Mutations in a nanobody directed at a thioredoxin domain-containing protein

The target was a thioredoxin domain-containing protein from Neoptera, possibly one domain of it: MQRLGIQTVRTSRSLLGSRLYTTAPAQEQVVPAAFKVQDHKDFDERVMNSKVPVIVDFFATWCNPCRMLTPRIETVVAEKQGKILLAKVDIDEHTDLALDYHVGSVPVLIAMKDGKVLERIVGLQDTDKLRQFVNKYAE

The starting nanobody, numbered sequentially rather than by an antibody scheme, was: QVQLVESGGGLVQAGGSLRLSCAASGFIPNAKIAAWYRQAPGKEREWVAAIFVEAGVLKYADSVKGRFTISRDNAKNTVYLQMNSLKPEDTAVYYCYVTDLDYYWGQGTQVTVSA

Here is the predicted structure of the unmutated complex.
Amino acid sequence: MQRLGIQTVRTSRSLLGSRLYTTAPAQEQVVPAAFKVQDHKDFDERVMNSKVPVIVDFFATWCNPCRMLTPRIETVVAEKQGKILLAKVDIDEHTDLALDYHVGSVPVLIAMKDGKVLERIVGLQDTDKLRQFVNKYAE
Amino acid sequence: QVQLVESGGGLVQAGGSLRLSCAASGFIPNAKIAAWYRQAPGKEREWVAAIFVEAGVLKYADSVKGRFTISRDNAKNTVYLQMNSLKPEDTAVYYCYVTDLDYYWGQGTQVTVSA
Repeated sequence: MQRLGIQTVRTSRSLLGSRLYTTAPAQEQVVPAAFKVQDHKDFDERVMNSKVPVIVDFFATWCNPCRMLTPRIETVVAEKQGKILLAKVDIDEHTDLALDYHVGSVPVLIAMKDGKVLERIVGLQDTDKLRQFVNKYAE
Repeated sequence: QVQLVESGGGLVQAGGSLRLSCAASGFIPNAKIAAWYRQAPGKEREWVAAIFVEAGVLKYADSVKGRFTISRDNAKNTVYLQMNSLKPEDTAVYYCYVTDLDYYWGQGTQVTVSA
């Protein structure tokens, strides 16, 4: 891995590269703190097999409280800098996941770690409540 | 203790119809989800239709959309699945599923669709 510094330190580095670091987009090299689940395989890989706890946000596009909750939980999770992740699940696209986790209304947040459900909260929550919820399971 | 009992299964010709019923033997005042699943021989159990009660939303698997209708009658504690335009691919054991504080499965009813 190279460090910013530049170009020139690379004398004969050519045989073995040295140095570092350009302005590579951080997004490609950093696991996103929040993501939308694409399919059941994606959920298995990024939620069930996650190395860190994951908050699962079950939402629907027709759900007005979800429109307020999701930005709040996104902000709170981002504050944890990757120590906890946010998986967003649209129940219209992934009805099987909603059924598997007994999600009969939206929004619902479920904290998960090591493939296990730790706690769930139902309905719209203010940001202070979300920080308390997330802080309980971050790290 | 709540028990779910399915009925209405049987043998039917392709293109025909069946109506499945799932009667609850107890009071489930706050059901969150009512759903039907099915399992064909050698396959995993899959959901077919669901009612998300609080949201008031009905959902169907793509393979049955437009042909099957889920409904419920709270007064009778009964969930229904109307199956129209049946195909041989719909052959399976059909299971009722209901959640409240706990979750409950029925024993299943066989549906066989002959060509």

All structures and binding outcomes here were predicted by a model; none was measured.

The first variant changed the nanobody's K to R at position 32, I to T at 33, E to P at 54 and Y to H at 97. K32 had grazed target G104, I33 had touched target L99 and H102 through G104, and E54 and Y97 had hydrogen-bonded to target S105 and H102, respectively. With these mutations in place, predicted binding fell sharply. No reliable complex emerged, perhaps because nonpolar packing and hydrogen bonds were disturbed together.

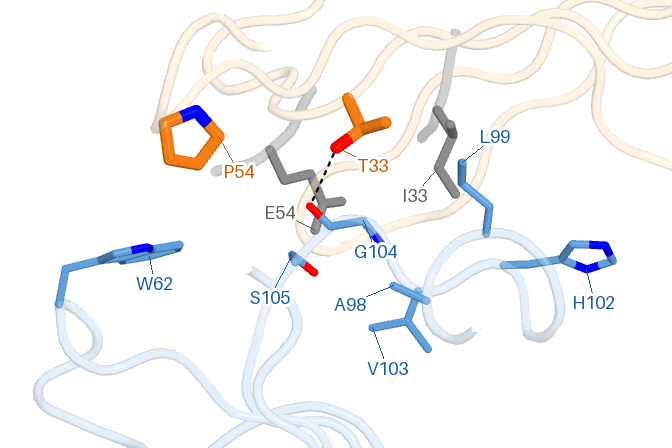
I to T at 33 and E to P at 54 near target L99, G104 and S105, with old side chains gray, new ones orange and target residues blue. The close-ups each come from a single predicted structure, whose polar contacts are dashed; the text goes by what most predictions agree on, which may be fewer bonds.

Next came A to I at position 31, which lacked steady contacts, and E to Q at 54, beside target S105. In this variant, the predicted interaction was weakened. Its placement was too uncertain to suggest why.

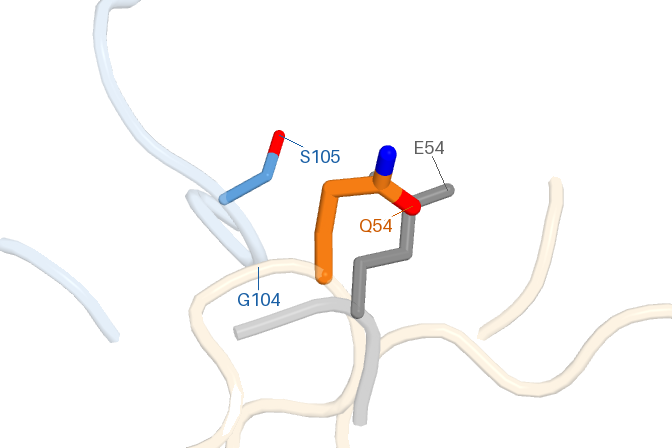
E to Q at 54 near target S105, overlaid on the parent's pose.

K to N at position 32 and Y to L at 97 replaced residues touching target G104 and H102, respectively. In the model, they appeared to leave the nanobody much worse at binding. It had no convincing placement, possibly because leucine cannot supply tyrosine's hydrogen bond.

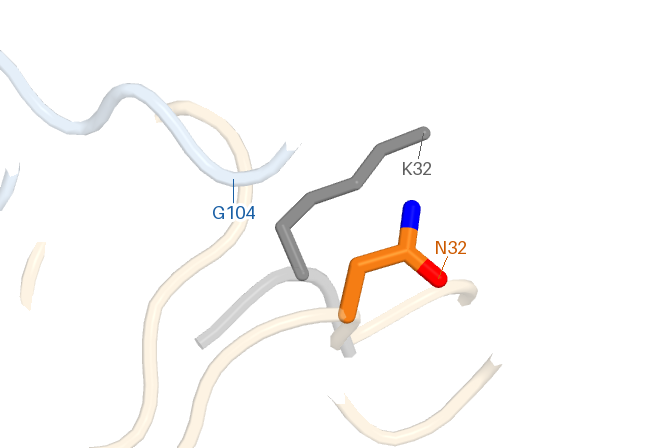
K to N at 32 near target G104, overlaid on the parent's pose.

Another variant combined A to I at position 31, K to E at 32, E to Q at 54 and T to L at 99. K32 and T99 had only brushed target G104 and H102, while E54 had bonded to target S105. The combination seemed to help predicted binding greatly, and it became the parent sequence. E32 now rested against target G104, nanobody L99 and Y97 lay against target H102, and Q54 hydrogen-bonded to the backbone of target V106. Since the mutations at 31 and 54 had hurt as a pair, the gain probably required E32, the more hydrophobic leucine, or both.

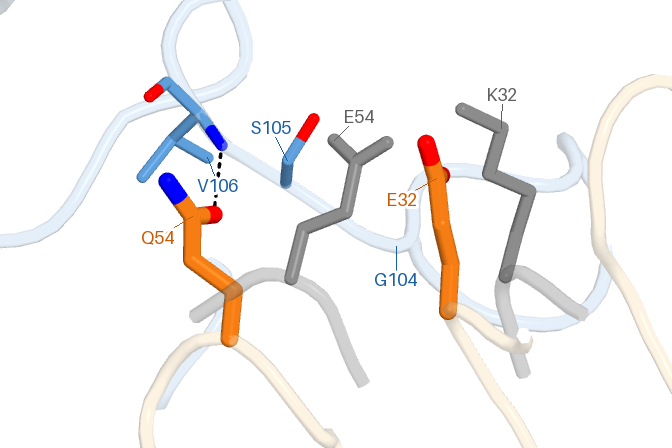
E to Q at 54 and K to E at 32 near target G104, S105 and V106.

The new parent received I to L at position 33, A to Y at 55, K to G at 59 and Y to R at 103. On the target, I33 had touched L99 and G104, A55 had met W62, K59 had formed a salt bridge with D92, and Y103 had contacted H102. After these mutations, the complex was expected to form about as readily, and the parent was kept. Y55 reached target S105 and bonded to the V106 backbone, but the salt bridge vanished and R103 sat near the similarly charged target R120. Gains and losses may have cancelled.

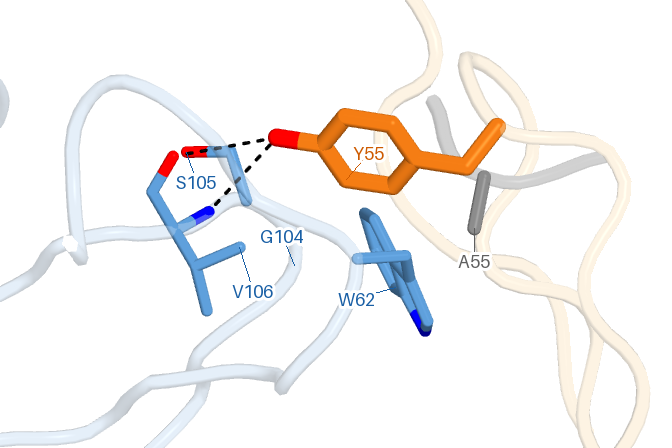
A to Y at 55 near target W62, S105 and V106.

E to S at position 32, I to K at 33, F to M at 52 and Y to Q at 103 followed. F52 had covered target T95, A98 and L99, and the others had touched target L99, H102 or G104. With these in place, predicted binding dropped steeply. No dependable pose remained; a charged lysine plausibly suited the nonpolar patch poorly.

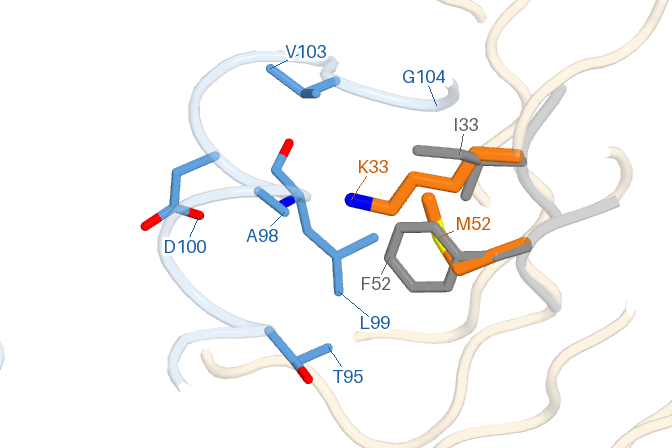
F to M at 52 and I to K at 33 near target T95, A98 and L99, overlaid on the parent's pose.

The next variant carried N to G at position 30, E to K at 32, I to V at 33 and L to I at 58. Only E32 and I33 had made steady contacts, around target G104. Here the modelled interaction was greatly weakened. The pose was uncertain, though the charge reversal was a plausible cause.

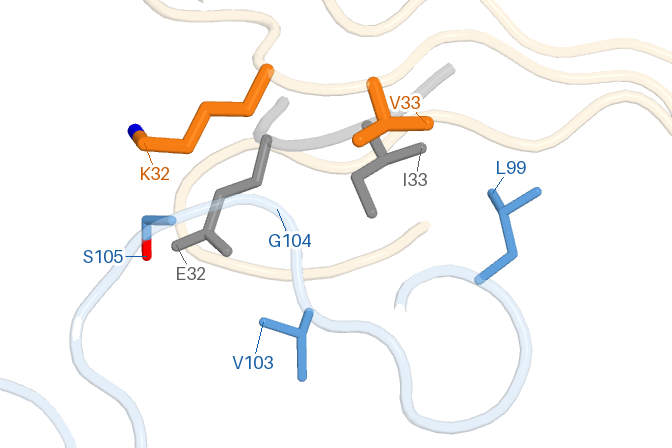
I to V at 33 and E to K at 32 near target L99 and G104.

K to S at position 59, Y to I at 97, L to Y at 99 and Y to W at 103 replaced the partner of target D92 and three residues around target H102. In the model, they appeared to make a far poorer binder. No trustworthy complex resulted, suggesting that the cluster around the histidine tolerated little reshaping.

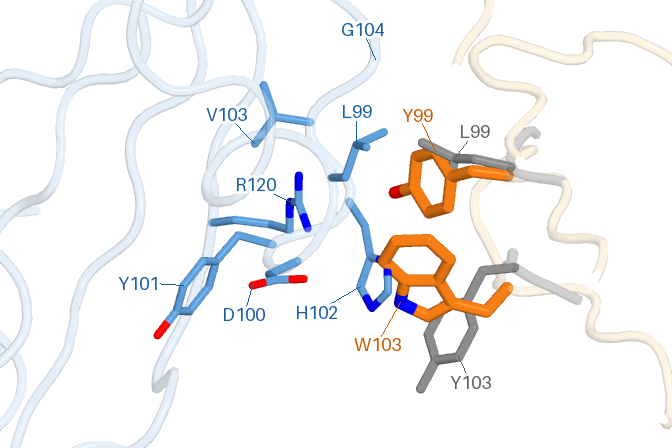
Y to W at 103 and L to Y at 99 near target H102, overlaid on the parent's pose.

E to N at position 32 and K to T at 59 altered contacts with target G104, D92 and T95. The pair seemed to hurt predicted binding badly, leaving no clear pose. Because an earlier variant had tolerated losing K59, suspicion fell more on losing E32.

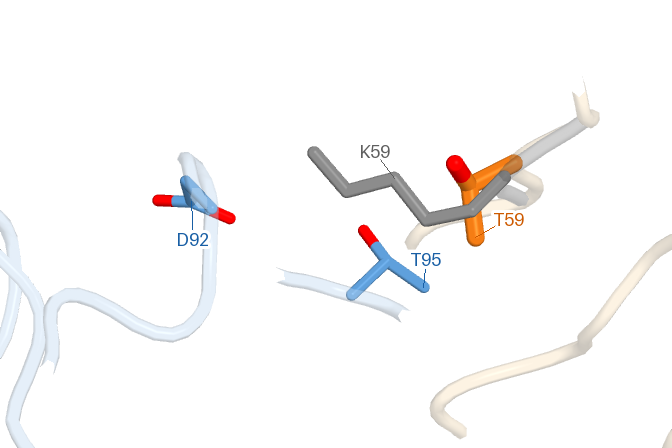
K to T at 59 near target D92 and T95, overlaid on the parent's pose.

I to V at position 33 came with A to Y at 35. Both old residues had touched target L99, the alanine only faintly. With these mutations, the complex was expected to form less readily. The nanobody sat differently: Y35 met target L99 and bonded to the V103 backbone, while V33 skimmed target W62, I91 and D92. The bulky tyrosine may have forced the shift.

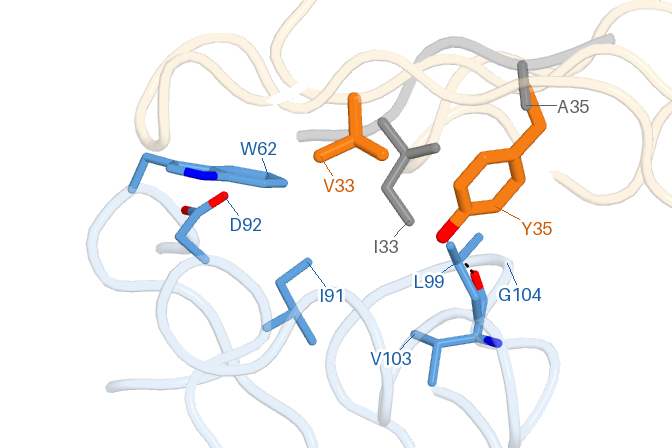
I to V at 33 and A to Y at 35 near target W62, L99 and V103, with the parent overlaid on the new pose.

E to K at position 32 and I to V at 33, both beside target G104, were then tried as a pair. With them in place, predicted binding fell sharply. K32 lay against target W62 and V33 had no steady contact, suggesting that this loop, CDR1, had lost its seat.

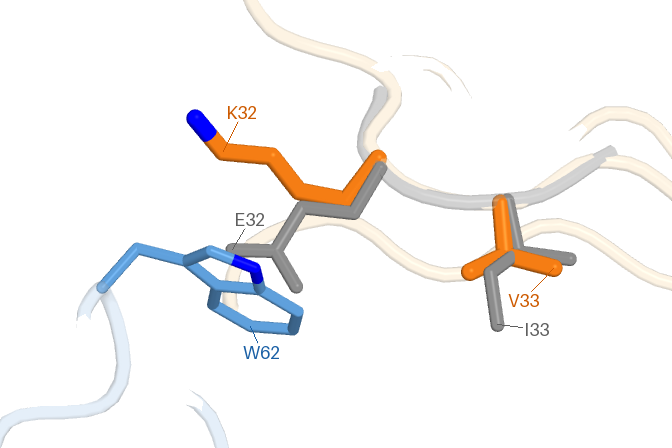
I to V at 33 and E to K at 32 with target W62, the parent overlaid on the new pose.

Another variant joined E to K at position 32, Q to R at 54, A to G at 55 and Y to Q at 103. The old residues had contacted target W62, H102 and G104 through V106. Its predicted interaction was much weakened. No pose was convincing; two new positive charges near one target loop may have been unfavorable.

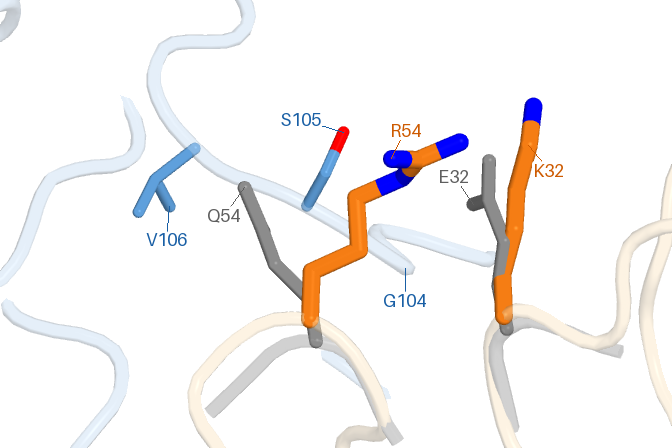
Q to R at 54 and E to K at 32 near target G104, S105 and V106.

I to P at position 33 and Y to L at 97 replaced contacts with target L99, G104 and H102. In the model, the nanobody appeared far worse at binding. P33 kept only target G104, L97 scarcely reached target H102, and F52 left target A98 and L99. A new backbone hydrogen bond between V53 and target G104 apparently could not compensate.

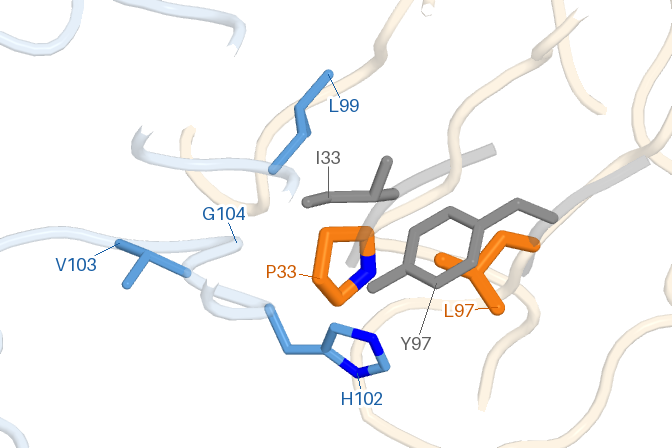
I to P at 33 and Y to L at 97 near target L99, H102 and G104.

F to W at position 52 enlarged the ring against target T95, A98 and L99, while L to F at 99 enlarged a neighbor of target H102. Together they seemed to hurt predicted binding. W52 lost target A98 but gained G104 and a hydrogen bond to the V103 backbone, and F99 still touched the histidine. These contacts did not explain the decline.

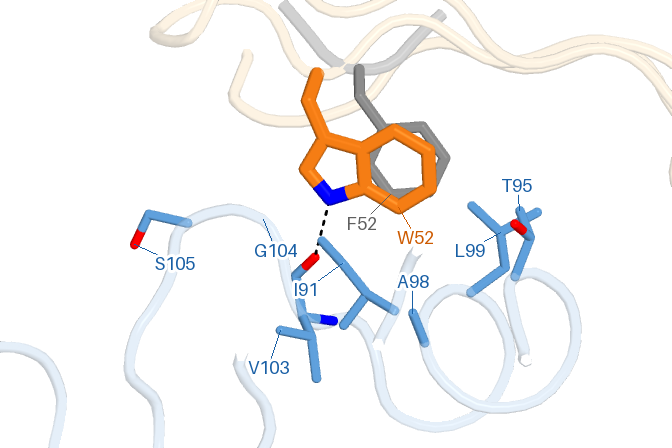
F to W at 52 near target T95, A98, L99 and V103.

I to V at position 33 and A to G at 55 trimmed residues that had touched target L99 and G104, and target W62, respectively. After these mutations, the complex was expected to form more readily, and this became the parent sequence. V33 kept target G104 and G55 only grazed target W62. E32 gained a hydrogen bond to target S105 and F52 reached target I91, although K59 lost its salt bridge. Smaller residues may have let their neighbors settle better.

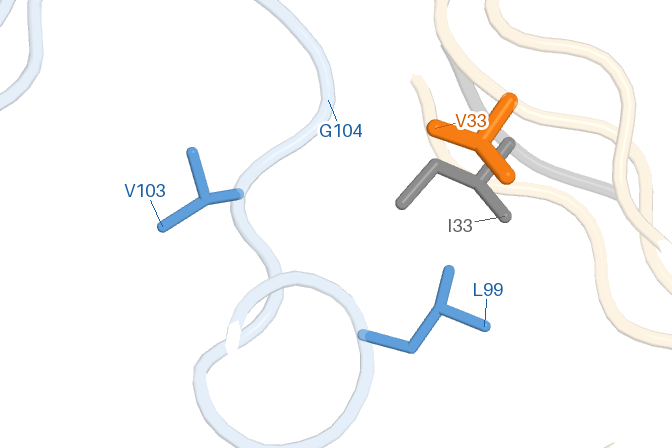
I to V at 33 near target L99, V103 and G104.

Q to Y at position 54 and Y to R at 97 replaced the hydrogen-bond partners of target V106 and H102. With both in place, predicted binding dropped steeply. No reliable pose remained, perhaps because neither replacement could reproduce those bonds' geometry.

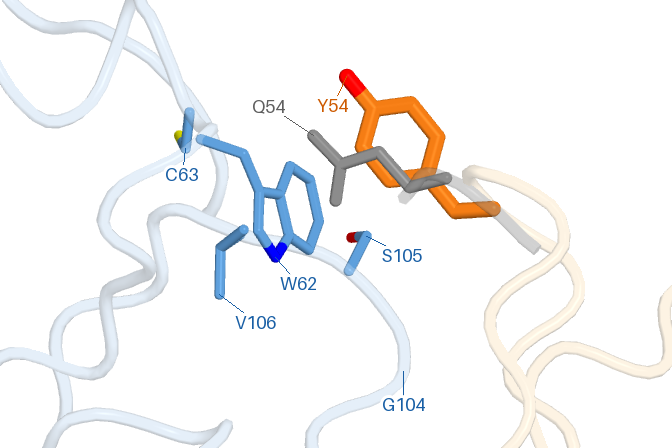
Q to Y at 54 near target W62, S105 and V106.

E to T at position 32, V to A at 33, Y to N at 97 and Y to S at 103 shortened residues touching target G104, S105 and H102. In this variant, the predicted interaction was greatly weakened. T32 lost the bond to target S105, N97 had no steady contact, and F52 left target A98 and L99. S103 bonded to target H102, but probably could not replace two aromatic rings.

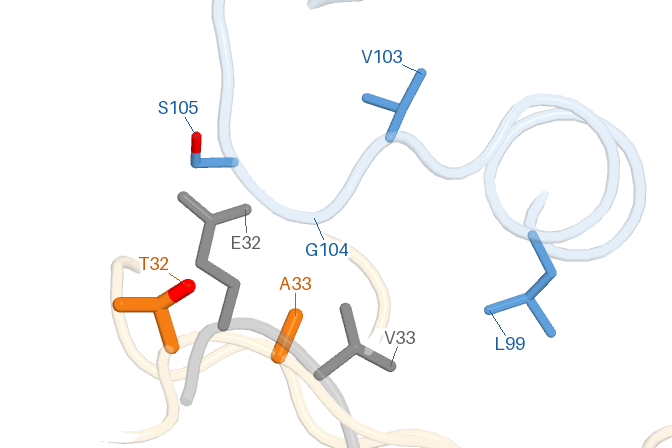
V to A at 33 and E to T at 32 near target G104 and S105.

The best design, predicted to bind far better than the start, carried I31, E32, V33, Q54, G55 and L99: QVQLVESGGGLVQAGGSLRLSCAASGFIPNIEVAAWYRQAPGKEREWVAAIFVQGGVLKYADSVKGRFTISRDNAKNTVYLQMNSLKPEDTAVYYCYVLDLDYYWGQGTQVTVSA

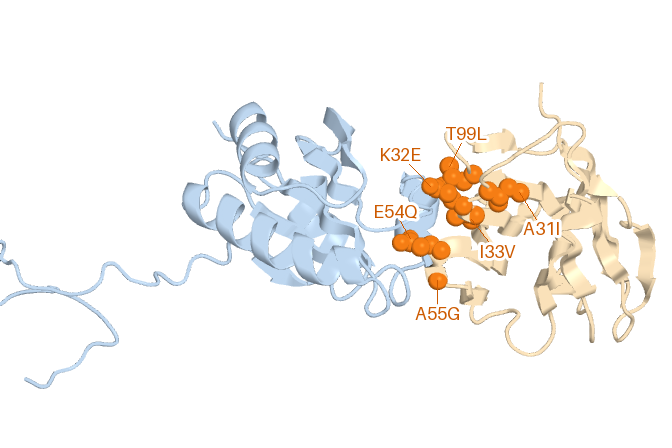
The final complex, target pale blue and nanobody pale orange, with side chains differing from the start as orange spheres.

The predictions favored a binder that surrounded target H102 with two tyrosines and a leucine, nanobody Y97, Y103 and L99. Every variant replacing the hydrogen-bonding Y97 fared far worse, though no mutation was tested alone. Along target G104 to V106, they favored glutamate at nanobody position 32, valine at 33 together with glycine at 55, and glutamine at 54 to bond with the target backbone. Nanobody F52, W47 and Y37 supplied aromatic cover for the target helix spanning T95 to L99. V57 met target W62, and K59 bonded to the backbone of target D92, its salt bridge apparently dispensable. The predictions disfavored combinations with positive charge at 32, 33 or 54, larger rings at 52 and 99, or tyrosine at 35.